Researcher: A lone tryptophan, next to a histidine on a beta strand, marks the site on our target, a eukaryotic ubiquitin-conjugating enzyme/RWD-like protein. The binder is a nanobody, numbered sequentially rather than by an antibody scheme.

Target: MAQIPRNFRLLEELEKGEKGIGDGTCSYGLANDDLLMHDWHATILGPPHSVHENRIYSLKIYCGEKYPDEPPVVHFASRINIPSVNAQTGLVEPGRLPCLAQWRRNYSLETILTELRREMSTLGRKLPQPAEGTMF

Starting nanobody: QVQLQESGGGLVQAGGSLRLSCAASGSSFKIFLLTWYRQAPGKQREWVATMLGKIRTLYASSVEGRFTLSRDNAKNTVYLQMNSLKPEDTAVYYCNLIRGYSQYWGQGTQVTVSS

This is the structural model for those sequences.
């Protein structure tokens, strides 16, 4: 069974991301006109009833040449204090997010953003947060 | 260097409408992530609405159904159409642009809604 080429997989993800995923609370798209689709931009709307409520979080995502066989590199650009994110750099630590720690080819940008938003609902509620609108 | 200029604020009666503009100027670039915030006297700044990329828009629950984002790519401008205005919408409205790790703010435009 032939695997779908990287660029077709990313074009499928682009269509989903531009429509808005998870009832529209997460979105993602290309950050530039690079035909190899390396650089992506994403947003997460902070979950209601959390310390993140009504905050818009900007993320940068890098899909390397071996994506989706290898995971992307994910950074928060907007400052955030949640366990999966390096407090100094905004890097989403691969060992601290389940889908990145046990990456599988059928996982996606949607998978990553959904897990991050879920962490914000369950764990971030109890952690002090940087001032709204600050950047790494 | 990016500069943001808000315009379109003013005094309006409750039930009225205003359209705010946020025009971006600088080197050739496209607006990707533009957010409207507002701040009333003595209150914390509040998120109002966000435009992401070409078509994605998000709204705070307090304004959903009344406020609408749109854009004019030729003018590099994002609009916030505010309908059915209420006294509680009175605030200084700011636009904010995020590109990568850089963040840009406008100077703000006053909206006052009288009873």
């Amino acid at each position: 069974m032939a695997q779908i080429p990287r660029n077709f997989r990313l074009l499928e993800e682009l269509e989903k991301g531009e429509k808005g995923i998870g009832d529209g609370t997460c979105s993602y798209g290309l950050a530039n006109d690079d035909l190899l689709m390396h650089d992506w931009h994403a947003t997460i709307l902070g979950p209601p009833h959390s310390v993140h409520e009504n905050r818009i979080y900007s993320l940068k995502i890098y899909c390397g040449e071996k994506y989706p066989d290898e995971p992307p590199v994910v950074h928060f650009a907007s400052r955030i204090n949640i366990p999966s994110v390096n407090a100094q750099t905004g890097l989403v630590e691969p060992g601290r997010l389940p889908c990145l720690a046990q990456w599988r080819r059928n996982y996606s940008l949607e998978t990553i953003l959904t897990e991050l938003r879920r962490e914000m609902s369950t764990l971030g509620r109890k952690l002090p947060q940087p001032a709204e609108g600050t950047m790494f | 260097q990016v500069q943001l200029q808000e315009s379109g604020g003013g005094l309006v009666q409750a039930g009225g409408s205003l359209r705010l503009s946020c025009a971006a100027s600088g080197s050739s670039f496209k607006i990707f992530l533009l957010t409207w915030y507002r701040q009333a006297p003595g209150k914390q700044r509040e998120w109002v609405a966000t435009m992401l990329g070409k078509i994605r828009t998000l709204y705070a629950s307090s304004v959903e159904g009344r406020f609408t984002l749109s854009r004019d790519n030729a003018k590099n401008t994002v609009y916030l159409q505010m309908n059915s205005l209420k006294p509680e919408d009175t605030a200084v409205y700011y636009c904010n642009l995020i590109r990568g790790y850089s963040q840009y703010w406008g100077q703000g435009t006053q909206v006052t809604v009288s009873s």

Modeller: All structures and binding changes here come from computed predictions, not laboratory measurements. The starting nanobody has no reliable placement on the target.

Researcher: What does L58S do in the binder's CDR2?

Modeller: Predicted binding is weaker. A hydrophobic side chain becomes small and polar, but neither version docks convincingly, so there are no contacts to explain the loss. The starting design remains the parent.

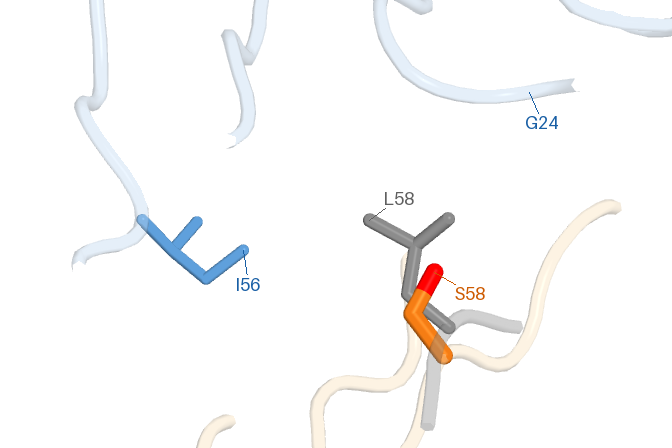
L58S with target G24 and I56, showing the old side chain in gray, the new one in orange and target residues in blue. The close-ups each come from a single predicted structure, whose polar contacts are dashed; the text goes by what most predictions agree on, which may be fewer bonds.

Researcher: And L33E, in CDR1?

Modeller: This mutant comes out ahead in the prediction and becomes the parent. The nanobody now takes a defined position, with its E33 hydrogen bonding to target T43 and S58. Both strand residues carry hydroxyls, so this patch plausibly suits a carboxylate, which accepts hydrogen bonds that a leucine side chain cannot.

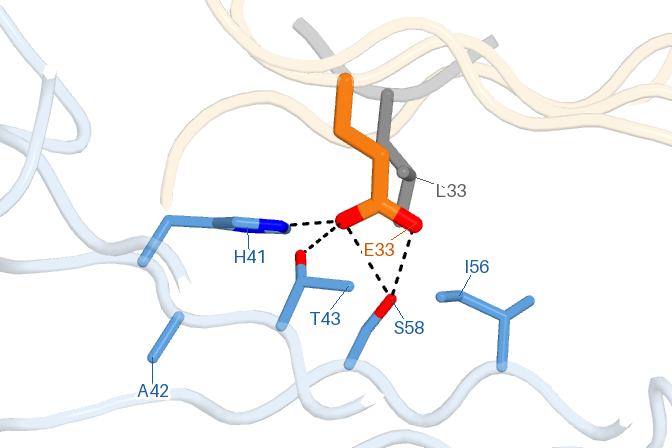
L33E with target H41, T43 and S58.

Researcher: What about removing a hydroxyl in CDR3, with Y101F?

Modeller: Predicted binding is about the same, and the mutation is not kept. The tyrosine lies against target K60, whereas the phenylalanine meets target H75 and A77. The hydroxyl seems dispensable, and the ring has more than one place to rest.

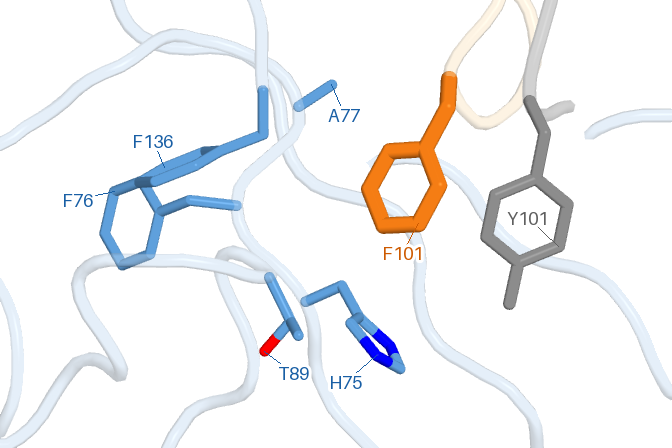
Y101F with target H75, F76 and A77.

Researcher: How does R56W/Y101H fare, changing CDR2 and CDR3 together?

Modeller: It falls far behind in the prediction. In the parent, R56 touches target G24 and Y101 touches target K60. With a bulky indole at the first position and a smaller, more polar ring at the second, the nanobody has no dependable placement. Either mutation, or both, could be responsible.

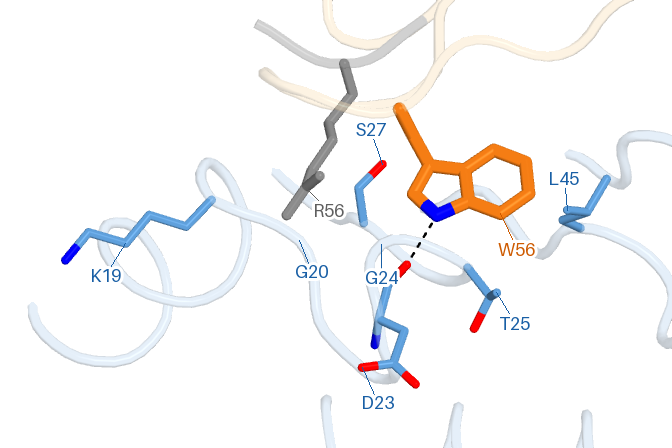
R56W with target K19, G20, G24 and S27.

Researcher: And I98V/Y101L, both in CDR3?

Modeller: Predicted binding is much weaker, and the docking becomes uncertain. The parent's I98 sits against target S58 and M135. Valine shortens that side chain, while leucine removes the ring beside target K60. Lost packing is a reasonable guess, though the two effects cannot be separated.

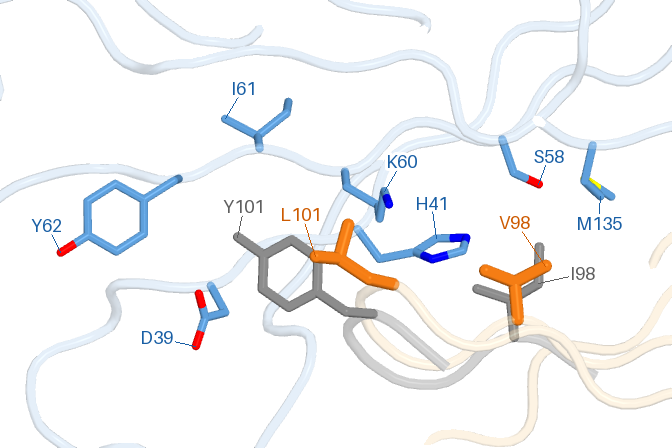
I98V/Y101L with target S58, K60 and M135.

Researcher: What happens with Y101R/Q103L in the same loop?

Modeller: The mutant comes out far behind in the prediction. The parent's Y101 and Q103 rest on target K60 and M135, respectively. Making the first positive and the second hydrophobic leaves no trustworthy arrangement, even though leucine might look like a natural partner for methionine.

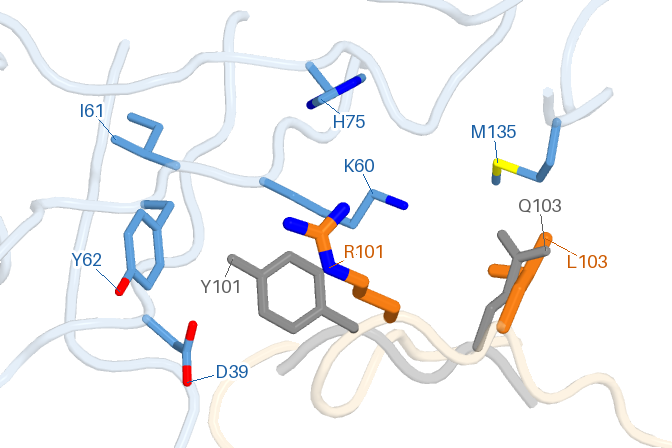
Y101R/Q103L with target D39, K60 and M135.

Researcher: What does L52Y do in CDR2?

Modeller: It makes predicted binding much weaker. The leucine contacts target T43, while the tyrosine mutant cannot be placed reliably. The larger ring or its hydroxyl may be hard to accommodate against the strands in this parent, but the contacts cannot say which.

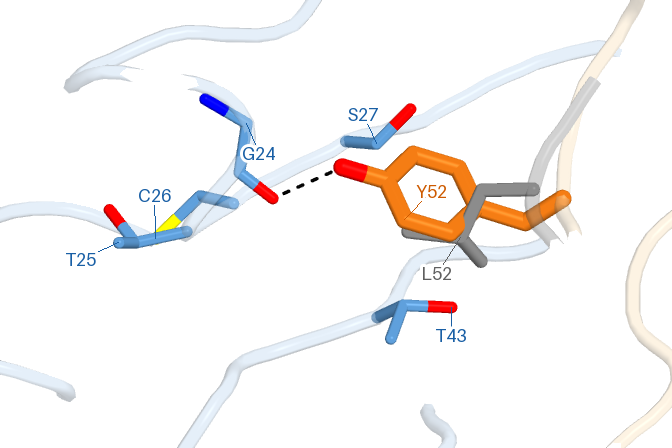
L52Y with target T25, S27 and T43.

Researcher: And Y101R by itself?

Modeller: It comes out behind in the prediction. Arginine still lies against target K60, as tyrosine does, but pairing two positive side chains is probably less favorable than laying a ring along the lysine. The loss is smaller than with Y101R/Q103L, suggesting that Q103L adds a cost in that pair.

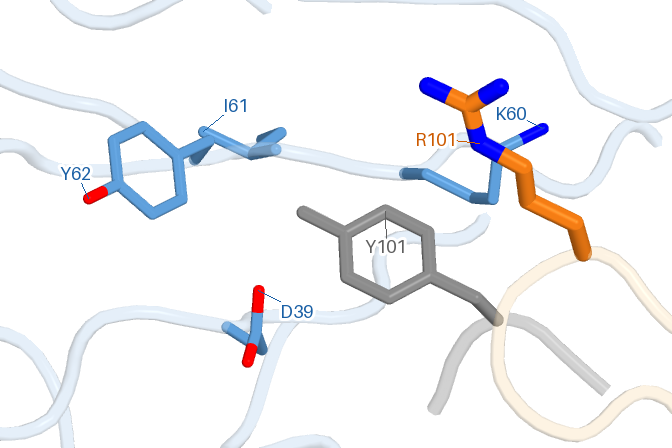
Y101R with target D39, K60 and Y62.

Researcher: How about I55Y in CDR2?

Modeller: The prediction is essentially level. Isoleucine only grazes E18 and K19 on the target's helix, and tyrosine settles against E18. That extra contact brings no evident benefit, so the parent still carries only L33E.

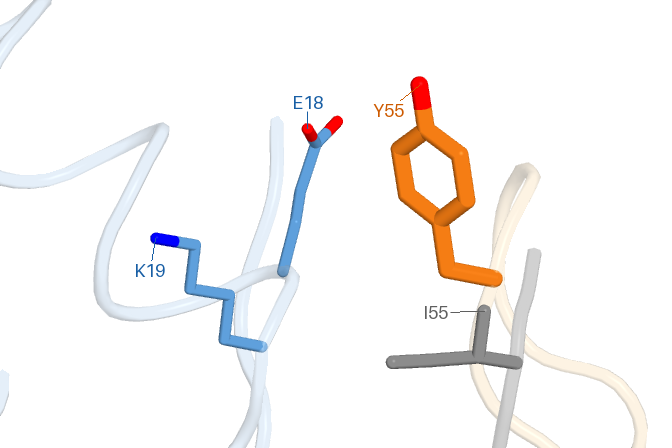
I55Y with target E18 and K19.

Researcher: What comes of K30R/Y101F, in CDR1 and CDR3?

Modeller: Predicted binding hardly changes, and neither mutation is kept. Binder K30 has no steady partner, whereas R30 forms a salt bridge with target D33. The ring at 101 keeps target K60 and adds D39. Elsewhere, binder R56 gains target G20, but binder R45 loses its hydrogen bond to the backbone of target E132. These gains and losses may cancel.

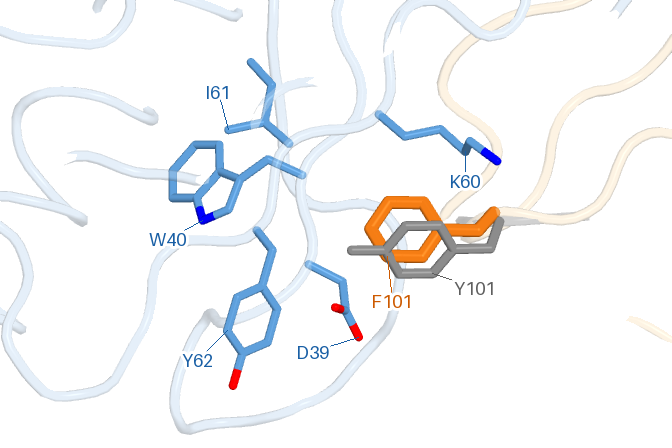
Y101F with target D39, W40 and K60.

Researcher: And I31Y in CDR1?

Modeller: Predicted binding is stronger, making I31Y/L33E the parent. Isoleucine has no lasting contact, but tyrosine lies along target L30, A31, N32 and D33, hydrogen bonding to D33 and the N32 backbone. A broad ring with a polar tip seems well suited to this stretch, where a strand runs into a loop. Binder K30 also gains a salt bridge to target D33, and binder L52 and I55 reach target H41 and E18, respectively. In exchange, binder F32 leaves target Y28, G29 and H41.

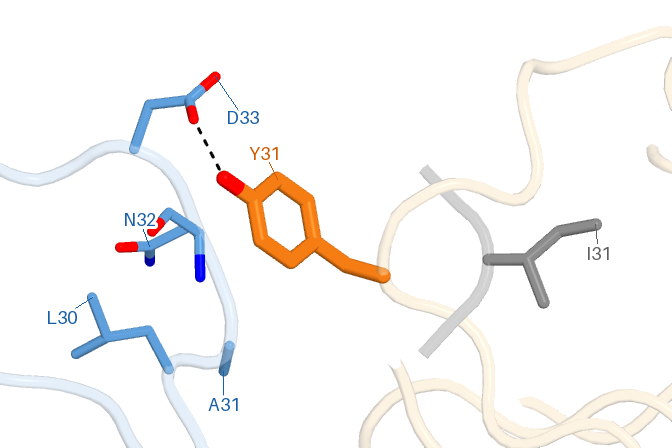
I31Y with target L30, A31, N32 and D33.

Researcher: What does K54S do in CDR2?

Modeller: It ties with the parent in the prediction and is not carried forward. Lysine touches target E18, while serine has no regular partner. Target S27 also trades contact with binder I55 for L52. Despite their opposite charges, the lysine and glutamate apparently gain little from each other.

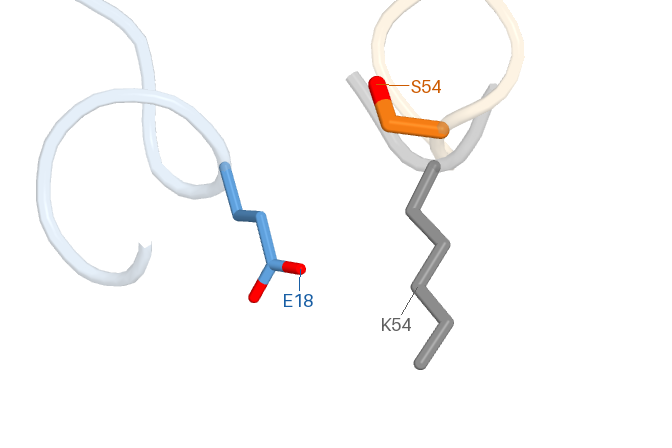
K54S with target E18.

Researcher: And Y31S, back in CDR1?

Modeller: This mutant comes out behind in the prediction. Serine holds none of the tyrosine's contacts with target L30 through D33, and among other shifts, binder R99 loses its hydrogen bond to the target A31 backbone. A hydroxyl alone seems insufficient without the ring's reach and surface.

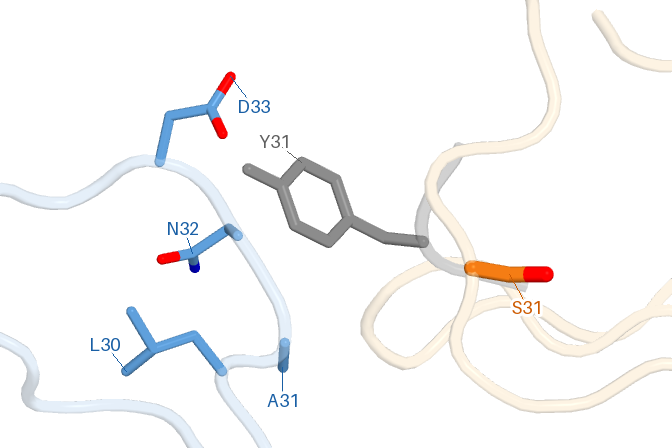
Y31S with target L30, A31, N32 and D33.

Researcher: How does Y31G/Y101F compare with the parent?

Modeller: Its predicted binding is weaker. Glycine merely brushes target L30 and A31, without the tyrosine's hydrogen bonds. The ring at 101 keeps target K60 but moves from A77 and F136 to A31 and D39. Given Y31S, losing the ring at 31 is the likelier cause, though this pair does not isolate it.

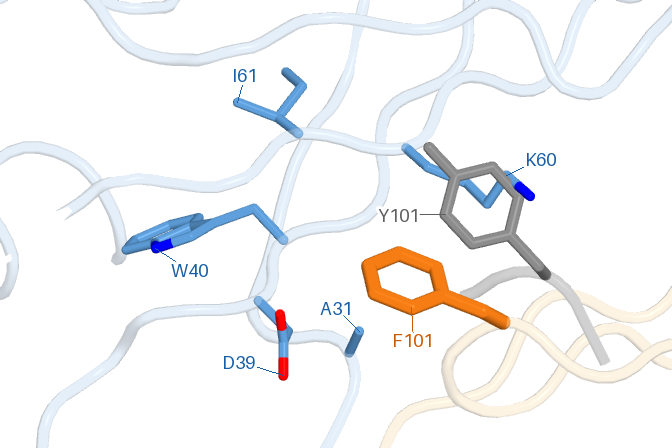
Y101F with target A31, D39 and K60.

Researcher: What about R56S in CDR2?

Modeller: There is no appreciable change in predicted binding, so arginine stays. It only skims target E18, D23 and G24, while serine makes a backbone-to-backbone hydrogen bond with target E18 and also bonds to target S27. Binder Y37 and I55 lose their contacts with target E132 and S27, which may offset this. A long positive side chain does not appear necessary here.

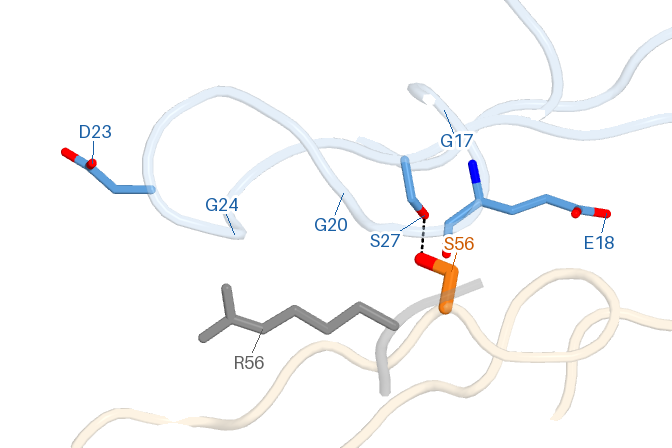
R56S with target E18, G24 and S27.

Researcher: And K30T/Y31V in CDR1?

Modeller: The pair comes out behind in the prediction. Threonine gives up the salt bridge to target D33, and valine loses the packing and hydrogen bonds along target L30 through D33. Both side chains are probably too short to reach, but their shares of the loss are unknown.

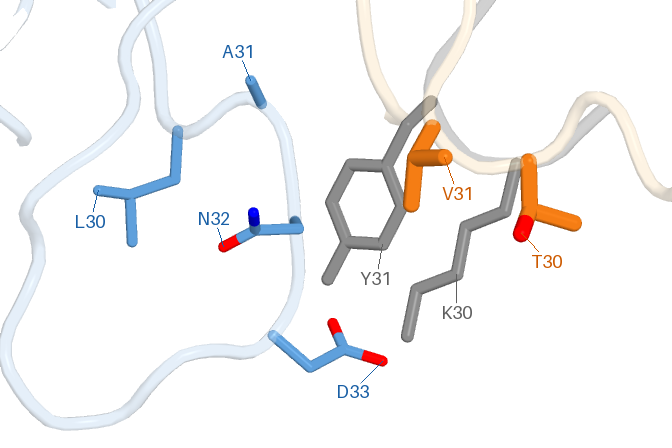
K30T/Y31V with target L30, A31, N32 and D33.

Researcher: What does L52F/Y101F do, in CDR2 and CDR3?

Modeller: Predicted binding is stronger, and both mutations are kept. Where L52 touches target H41 and A42, F52 also covers S27, Y28, G29 and T43. F101 retains target K60 and exchanges A77 and F136 for A31, D39 and W40. Among other adjustments, binder R56 gains a hydrogen bond to the target G24 backbone, while binder Y31 loses its bond to the target N32 backbone.

A flat ring plausibly fits over the small glycine and alanine of these target strands. The contrast with L52Y could reflect the cost of burying a hydroxyl, although that mutant has a different parent. Y101F alone is neutral in that earlier parent, which points toward F52, but no mutant isolates L52F, so the gain belongs to the pair.

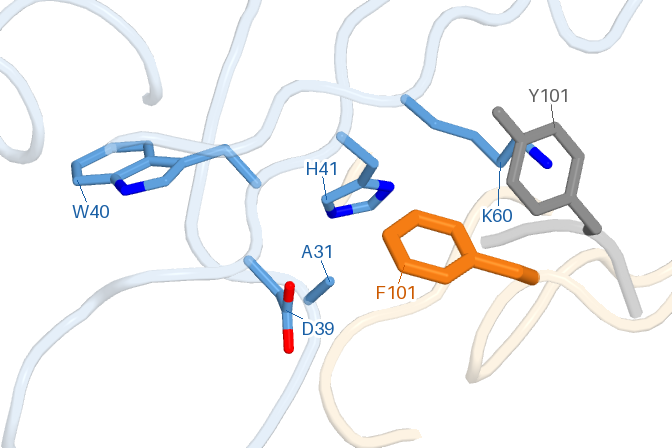
Y101F with target A31, D39, W40 and K60.

Researcher: Which design is best overall?

Modeller: It is I31Y/L33E/L52F/Y101F, which comes out far ahead of the start in the prediction and has a confidently modelled interface.

Final nanobody: QVQLQESGGGLVQAGGSLRLSCAASGSSFKYFELTWYRQAPGKQREWVATMFGKIRTLYASSVEGRFTLSRDNAKNTVYLQMNSLKPEDTAVYYCNLIRGFSQYWGQGTQVTVSS

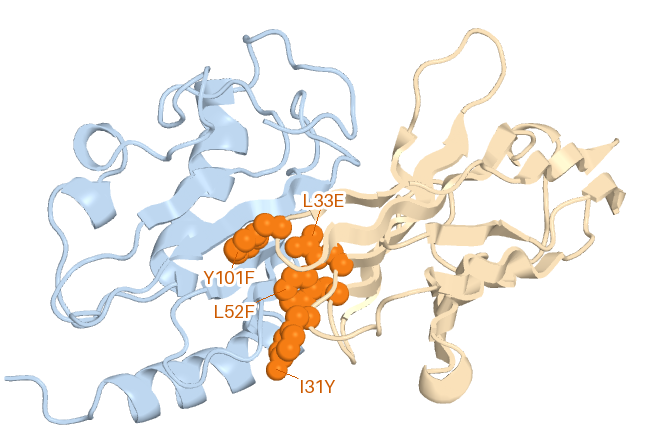
The final complex, with the target in pale blue, the binder in pale orange and side chains that differ from the start as orange spheres.

Researcher: So what does this target want from a binder?

Modeller: The predictions favor a polar anchor with aromatic rings around it. Glutamate at binder position 33 hydrogen bonds to the target's strands, at H41 and S58 in the final design. Tyrosine at 31 covers target L30 through D33, with binder K30 pairing with D33. Phenylalanines at 52 and 101 are favored together, one across the strands and the other by target W40 and K60.

The framework takes part too, although no mutant tests it: binder Y37, R45 and W47 gather around target E132, and binder S61 bonds to target N54. Binder positions 54, 55 and 56 tolerate serine, tyrosine and serine, respectively, without gain.

The predictions disfavor small side chains at 31, leucine at 33, tyrosine at 52, arginine at 101 and, in the starting design, serine at 58. R56W, I98V and Q103L also call for caution, though each appears only alongside a mutation at 101.